Redesigning a nanobody against a toxin from Alphaproteobacteria

A tryptophan stood out on the largely helical site of the target, a toxin from Alphaproteobacteria. Around it lay leucines, an isoleucine and a mixture of acidic and basic side chains.

Target sequence: MASSKPKPYRLRPCALDDLEAIWLYTAKQWSVDQADIYIRQLTAGLDLLAEQPEIARERPELNPPVRVYPVGSHVIIYQIETDHIDIIRLRHGREDWANDPTYG

Starting nanobody (VHH): QVQLVESGGGLVQPGGSLRLSCAASGFDFDYPFFNWYRQVPGQGLEWVTSIRDDENITYADSVKGRFTVSRDNPKSTVSLQMNSLKPEDTGVYYCMAMSWNRGYHKHWGQGTQVTVSS

Predicted complex (target, then binder):
Amino acid sequence: MASSKPKPYRLRPCALDDLEAIWLYTAKQWSVDQADIYIRQLTAGLDLLAEQPEIARERPELNPPVRVYPVGSHVIIYQIETDHIDIIRLRHGREDWANDPTYG
Amino acid sequence: QVQLVESGGGLVQPGGSLRLSCAASGFDFDYPFFNWYRQVPGQGLEWVTSIRDDENITYADSVKGRFTVSRDNPKSTVSLQMNSLKPEDTGVYYCMAMSWNRGYHKHWGQGTQVTVSS
């Protein structure tokens, strides 16, 4: 009998860079403790996408077409692959990410 | 089990240099995000520098131009070259790695003492 389980997520190198930048900005602006709290909030969002990858619809109007899920002050830009969730970027919600969602 | 072990601390005069090393073990292939922190006496932990395996490197303003971080993936080591040391650089230096492979985790070493004093 088939069983259902969440797909793993994988972070692209640029998404890892985004997490570092977010952590460093938050740590400088407030504290290391606040940076850890916020990173755990973003990571909980990644875990949710692994469990419910279709919670955000694919956005065909974007180039390339991607899925966008908001967490805190950021958006997680991702795609669903056969065996994993491909985490492309984490962009600030105030950025013009819709114009170039995968740009570093 | 993940382990980080720092070494290379010591006593040095102002203007001197030290090279710290962090030996990492127990990580898998995914890109651990390595960081150096320091505990200055009477203050909390202060972030010093961060390095990813694709050479994305960032420094705290207080150390830019004086400190250089590097990694040697085949040897599973991260190094911190500290030049032009000042008394305010005195503290316990910790290597820390972040990983997201199975959730977000911070992994800390035991620390190595750096003392800058005439």

All structures and binding changes here came from computation, and nothing was measured in the lab. Numbering runs sequentially along each chain rather than by an antibody scheme, and substitutions always refer to the nanobody.

In the starting model, that tryptophan, target Trp23, met the nanobody's framework Tyr37 and Trp47 and its CDR3 Met98. Each variant was built on and compared with the best design so far, called the working design.

1. R52M in CDR2 with Y104E in CDR3 was computed to be negative for binding relative to the starting design. Nanobody Arg52 had formed a salt bridge with target Asp17 and rested against Pro13 and Leu16. Nanobody Tyr104 had hydrogen-bonded to target Asp36 and lain across Ile39, Arg40 and Thr43. The variant could not be placed reliably, so its contacts were unknown, but methionine cannot make a salt bridge and glutamate may have repelled target Asp36.

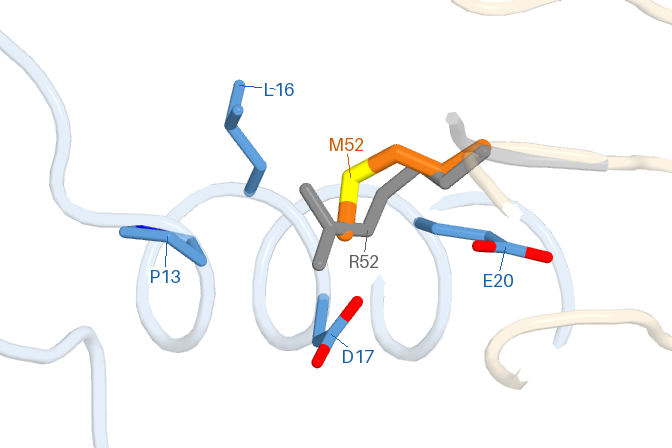
R52M laid onto the earlier pose, with the old side chain gray, the new one orange, and target Pro13, Leu16, Asp17 and Glu20 blue. Each close-up shows one of several predicted models, with close polar atoms joined by dashes; a bond that most other predictions lack is treated as absent in the text.

2. According to the prediction, the CDR3 variant G103Q with Y104S bound worse than the working design. Nanobody Gly103 had only grazed target Tyr9, and no dependable pose emerged after the change. Serine keeps a hydroxyl but lacks tyrosine's reach and broad ring, a plausible cost, although replacing glycine could also have restricted the loop.

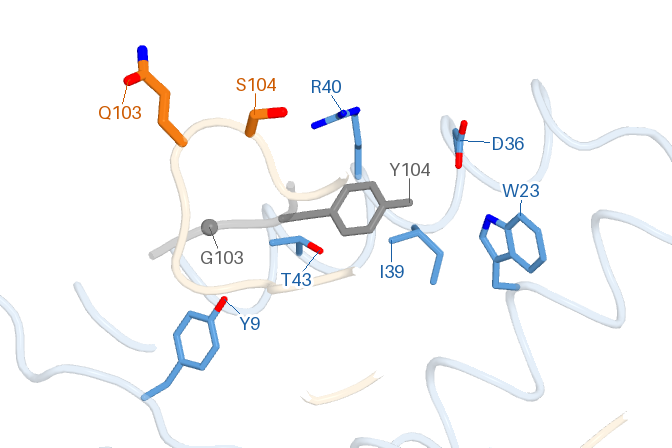
Y104S and G103Q laid onto the earlier pose, near target Tyr9, Asp36, Ile39 and Arg40.

3. Carrying Y31H in CDR1 and W100N in CDR3, the nanobody was predicted to be a weaker binder than the working design. Its Tyr31 had made no consistent contact, whereas its Trp100 had covered target Leu11, Leu16 and Leu19 and hydrogen-bonded to Thr43. The new arrangement was uncertain, but a small polar amide seemed a poor match for that leucine patch.

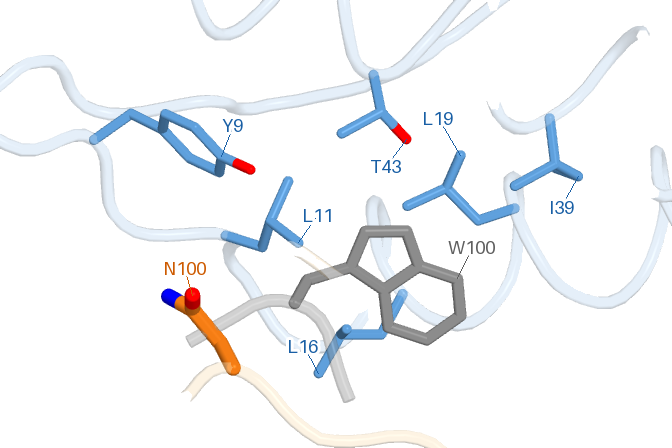
W100N laid onto the earlier pose, near target Leu11, Leu16, Leu19 and Thr43.

4. Y31H and F33Y in CDR1, together with Y104D, came out negative for computed binding against the working design. Nanobody Phe33 had leaned on target Glu20, and the variant had no trustworthy pose. Aspartate at 104 removed a ring and brought negative charge toward target Asp36, though its share of the loss could not be separated out.

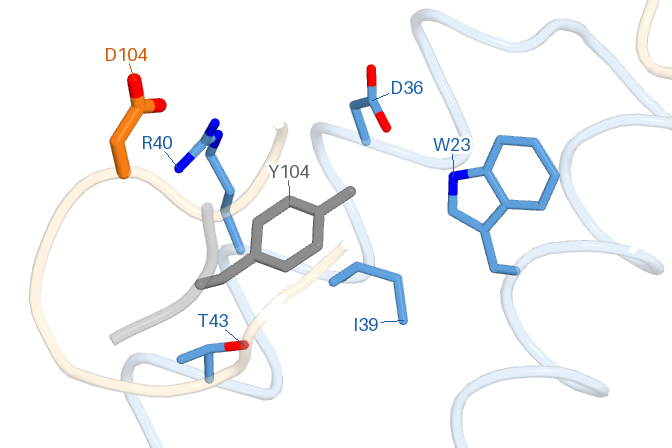
Y104D laid onto the earlier pose, near target Trp23, Asp36, Ile39 and Arg40.

5. The single Y104G variant was predicted to bind worse than the working design. Its placement was unresolved, but glycine has no side chain to offer target Asp36, Ile39, Arg40 or Thr43. Here the loss belonged to position 104 alone, presumably through missing contacts or a floppier loop.

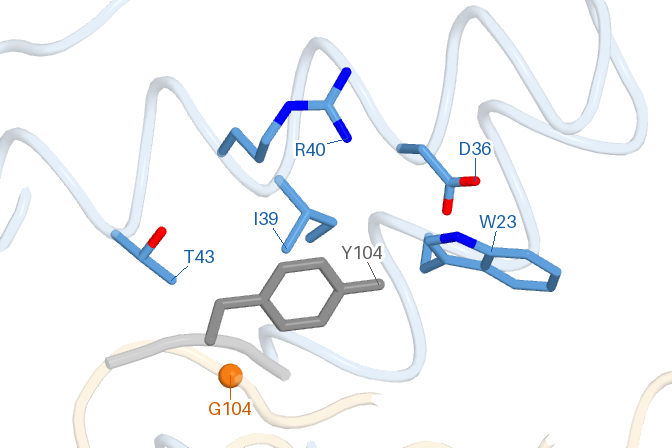
Y104G with target Trp23, Asp36, Ile39, Arg40 and Thr43.

6. With D54H in CDR2 and G103Y and Y104W in CDR3, the nanobody was expected to be a weaker binder than the working design. Its Asp54 had lacked a consistent partner, and the variant settled into no clear pose. Two bulky neighbours may have crowded CDR3. Keeping position 104 aromatic was not sufficient in this combination.

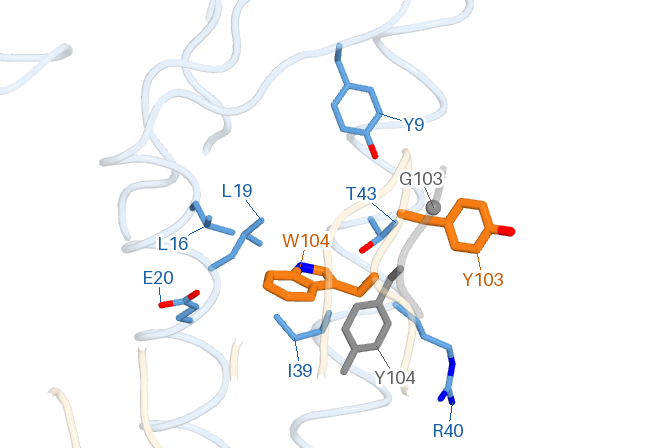
Y104W and G103Y with target Tyr9, Leu16, Leu19, Ile39 and Arg40.

7. Computed against the working design, Y31L with the CDR2 substitutions S50G and Y59L was flat for binding. Nanobody position 31 stayed out of contact, position 50 lost its light touch on target Glu20 and Leu24, and position 59 still brushed target Lys28. The pose shifted, bringing nanobody Phe33 onto target Leu24 and nanobody Trp100 onto target Ile39. However, nanobody Arg52 left target Leu16, and nanobody Lys64 approached the like-charged target Lys28. Gains and losses may have cancelled, and the variant was not kept.

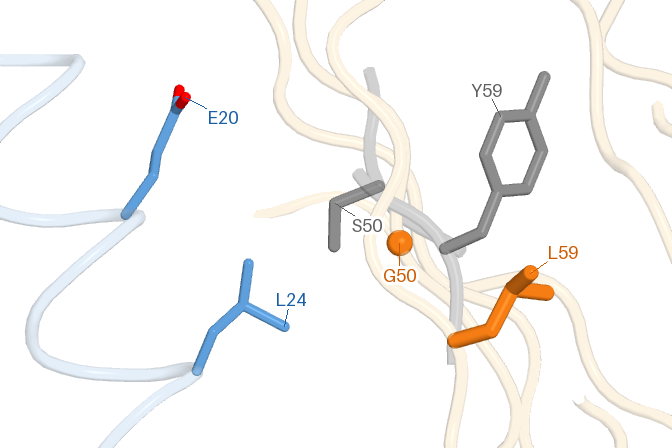
S50G and Y59L with target Glu20 and Leu24.

8. In the prediction, F33Y with Y104E bound worse than the working design. No reliable pose showed what replaced the original rings' contacts with target Glu20 and the surface around Asp36. An acid at nanobody position 104 was again a reasonable suspect, but either substitution could have contributed.

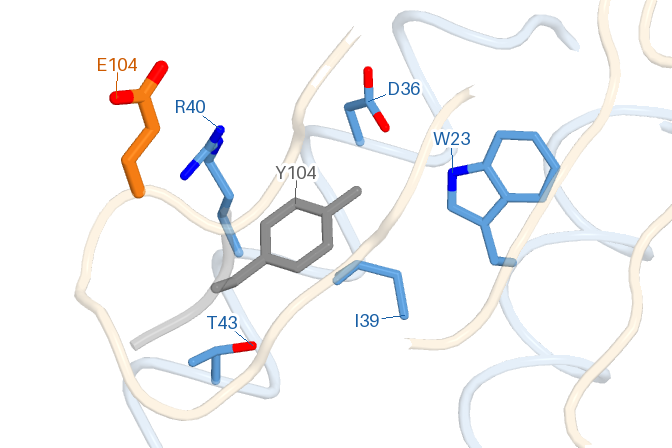
Y104E laid onto the earlier pose, near target Trp23, Asp36, Ile39 and Arg40.

9. Carrying only F33Y, the nanobody was modelled as a weaker binder than the working design. The sole difference was a hydroxyl on the ring that had rested against target Glu20. There may have been too little room for it, or a cost to burying it, but the pose was too uncertain to tell.

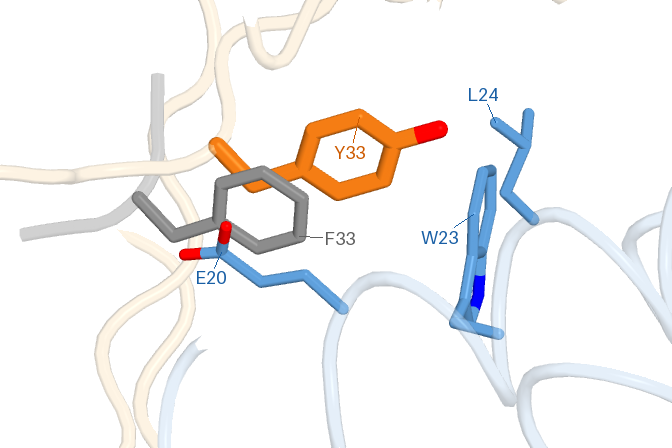
F33Y with target Glu20, Trp23 and Leu24.

10. F33M with D53S in CDR2 was computed to be positive for binding, and became the working design. Nanobody Met33 reached target Trp23 and Leu24 as well as Glu20, suggesting that a flexible hydrophobic chain fitted this helix better than a ring. Nanobody Ser53 lightly touched target Asp17 and Glu20, where the aspartate had made no stable contact, so removing its charge may also have helped. Elsewhere, nanobody Arg52 traded target Leu16 for Ala21, and nanobody Trp100 gained target Ile39.

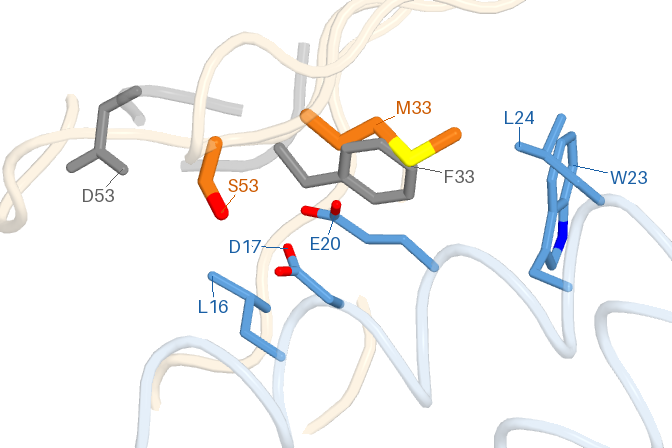
F33M and D53S with target Asp17, Glu20, Trp23 and Leu24.

11. According to the prediction, S53A with Y104S bound far worse than the new working design. In that design, nanobody Tyr104 had hydrogen-bonded to target Trp23 and Asp36 while lying against Ile39 and Arg40. The variant could not be positioned with confidence. Losing the ring seemed the likelier cause, given Y104G, although alanine also removed a hydroxyl near target Asp17 and Glu20.

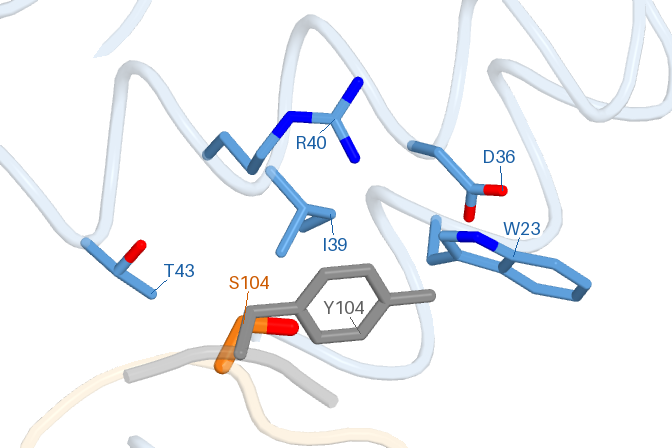
Y104S with target Trp23, Asp36, Ile39 and Arg40.

12. With D54S and T58E in CDR2, the nanobody was predicted to be a far stronger binder than the working design. Its Asp54 had sat close to the like-charged target Asp17, whereas serine hydrogen-bonded to that residue and nestled against it. Nanobody Thr58 had just reached target Lys28, whereas glutamate formed a salt bridge with it and lay against target Leu24. Better charge matching at both spots probably outweighed the packing lost between nanobody Trp100 and target Thr43. Both substitutions were carried forward.

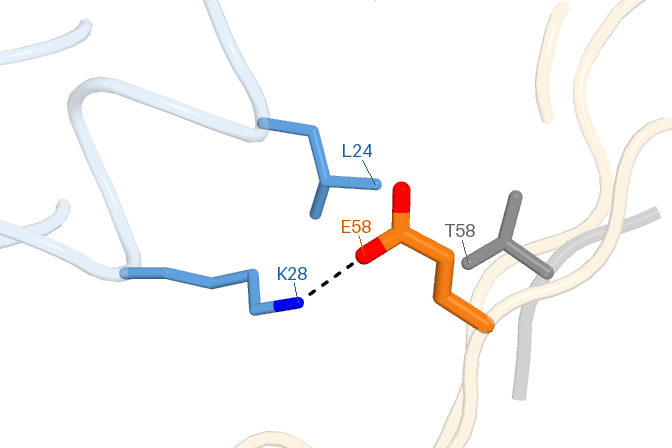
T58E with target Leu24 and Lys28.

13. The CDR3 pair M98Y and Y104L was negative for computed binding relative to the working design. Nanobody Tyr98 kept methionine's contact with target Trp23 and took over the hydrogen bonds to Trp23 and Asp36. Nanobody Leu104, however, retained only target Ile39. Among other shifts, framework Trp47 moved from target Leu24 and Lys28 to Val32. The relocated hydrogen bonds apparently did not make up for the lost packing.

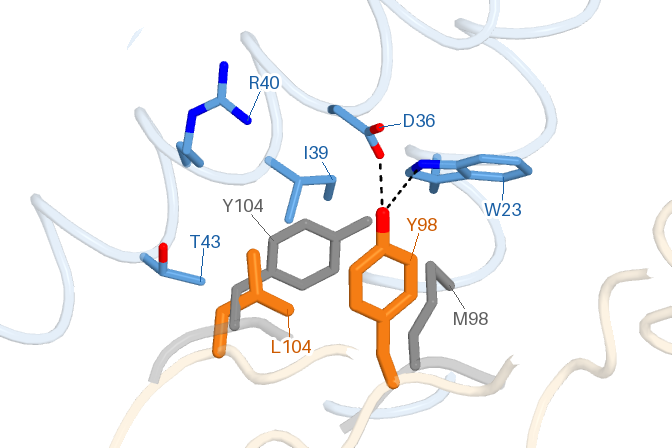
Y104L and M98Y with target Trp23, Asp36, Ile39 and Arg40.

14. The variant with P32H in CDR1 and W100F and K106Y in CDR3 was predicted to bind about as well as the working design, and was not kept. Nanobody position 32 skimmed target Glu20 either way. Nanobody Phe100 gave up target Leu11 and the hydrogen bond to Thr43, but held Leu16, Leu19 and Ile39 and added Glu20 and Trp23. Nanobody Tyr106 only grazed target Asp36 and Arg40, where lysine had made a salt bridge to Asp36. The smaller ring at 100 seemed acceptable, though opposing effects could have been hidden.

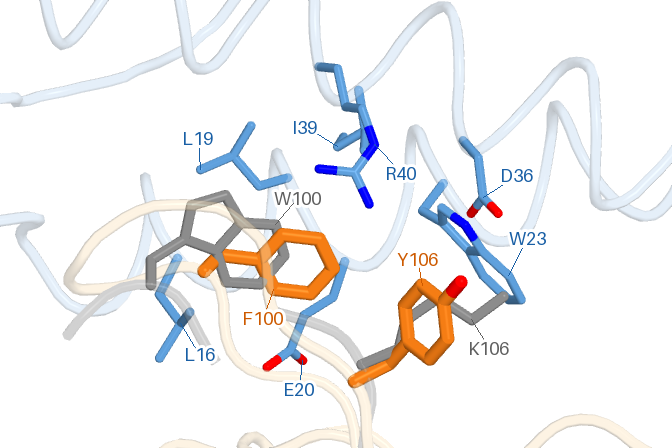
W100F and K106Y with target Leu16, Leu19, Trp23, Asp36 and Arg40.

15. Carrying N56K in CDR2 with W100F and Y104F, the nanobody was expected to be a stronger binder than the working design. Its Asn56 had lacked a steady partner, but lysine formed a salt bridge with target Asp17. Nanobody Phe100 covered target Leu16, Leu19, Glu20 and Ile39, while nanobody Phe104 lay against target Trp23, Asp36, Ile39 and Arg40. Both positions lost their hydrogen bonds, suggesting that ring packing mattered more there. No substitution could be credited alone, and all three were carried forward.

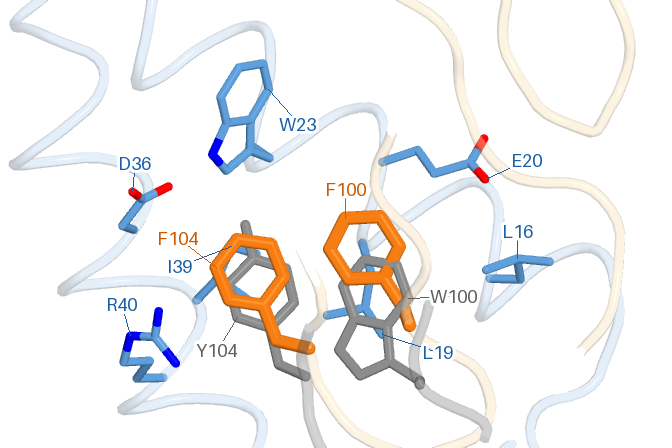
W100F and Y104F with target Leu16, Leu19, Trp23, Asp36 and Ile39.

16. Computed against the working design, Y31S was flat for binding and was not kept. Neither side chain at this CDR1 position made a lasting contact with the target, which probably explained why removing a whole ring mattered so little.

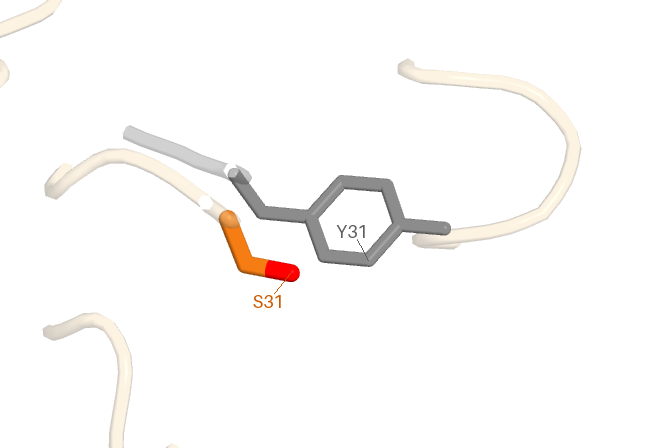
Y31S, with no target residue close enough to be drawn.

17. According to the prediction, M98V bound better than the working design, and it was carried forward. Valine sat against target Trp23, just as methionine had. Around it, nanobody Met33, Phe100 and Lys106 gained packing with target Trp23, Thr43 and Val32 respectively, while nanobody Glu58 left target Leu24. The direct contact did not explain the gain, but the shorter side chain may have let its neighbours settle closer.

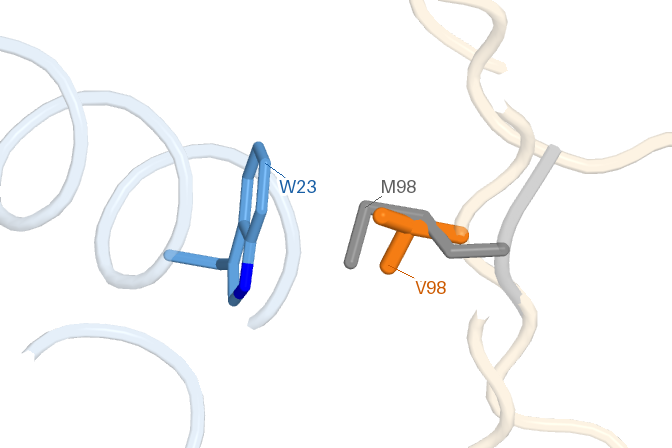
M98V with target Trp23.

18. With V98I and F104I, the nanobody was modelled as a weaker binder than the working design. Its Ile98 still met target Trp23, but its Ile104 kept only target Ile39 and Arg40, losing Trp23 and Asp36. Nanobody Lys106 also lost its packing against target Asp36. As with leucine, a branched chain at 104 seemed unable to span what the ring had covered, though extra bulk at 98 could have contributed.

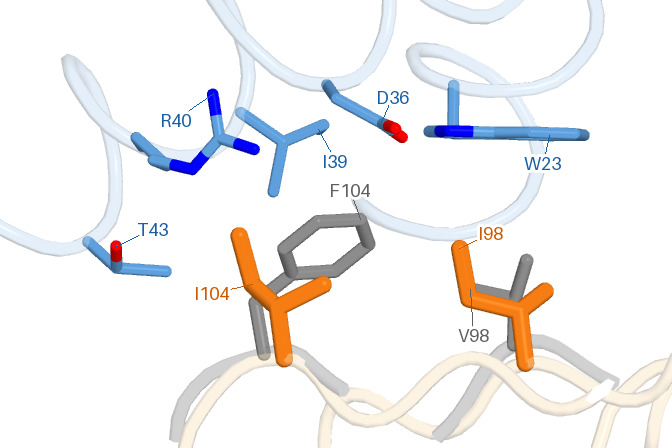
F104I and V98I with target Trp23, Asp36, Ile39 and Arg40.

19. R52Q with K106N left computed binding about level with the working design, and was not kept. Nanobody Gln52 replaced the salt bridge to target Asp17 with hydrogen bonds to that residue's backbone and to Glu20. Nanobody Asn106 likewise hydrogen-bonded to target Asp36 in place of a salt bridge. Nanobody Lys56 lost its bridge too, while nanobody Asn35, Glu58 and Trp108 gained packing with target Trp23, Leu24 and Val32 respectively. Neutral hydrogen bonds and extra packing apparently compensated for the missing charge pairs.

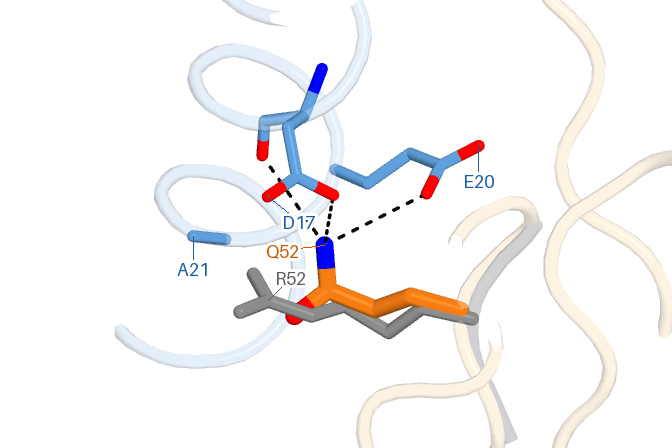
R52Q with target Asp17, Glu20 and Ala21.

The best design was variant 17, which carried F33M, D53S, D54S, N56K, T58E, M98V, W100F and Y104F. It was predicted to bind far better than the start, with a confidently modelled interface.

Final sequence: QVQLVESGGGLVQPGGSLRLSCAASGFDFDYPMFNWYRQVPGQGLEWVTSIRSSEKIEYADSVKGRFTVSRDNPKSTVSLQMNSLKPEDTGVYYCMAVSFNRGFHKHWGQGTQVTVSS

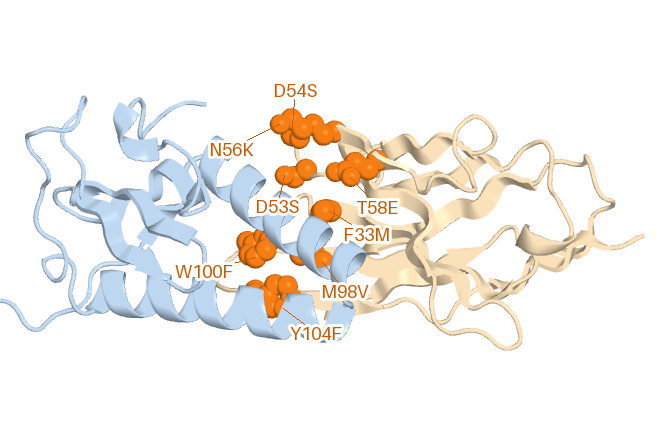
The whole final complex, with the target pale blue, the nanobody pale orange and the side chains that differ from the start as orange spheres.

For this target, the predictions favored a snug hydrophobic centre. Nanobody Met33, Met96, Val98 and Phe104 surrounded target Trp23, while nanobody Phe100 covered target Leu16, Leu19 and Ile39. Framework Tyr37 and Trp47 extended that surface to target Val32, Leu24 and Lys28. The preferred side chains were a flexible hydrophobe at 33, a compact one at 98, an aromatic at 100 and a single aromatic ring at 104. Of the gains, only valine at 98 was isolated.

Around that centre, the predictions favored polar groups matched to the target's charges. Nanobody Arg52, Ser53, Ser54 and Lys56 faced target Asp17 and Glu20, nanobody Glu58 paired with target Lys28, and nanobody Lys106 paired with target Asp36. Neutral amides at nanobody positions 52 and 106 were tolerated together, and position 31 mattered little. The clearest choices to avoid were tyrosine at 33 and glycine at 104, each predicted to weaken binding alone. Combined substitutions also argued against small, acidic or branched aliphatic residues at 104, a small polar residue at 100, and acids at 53 and 54 beside the target's acidic patch.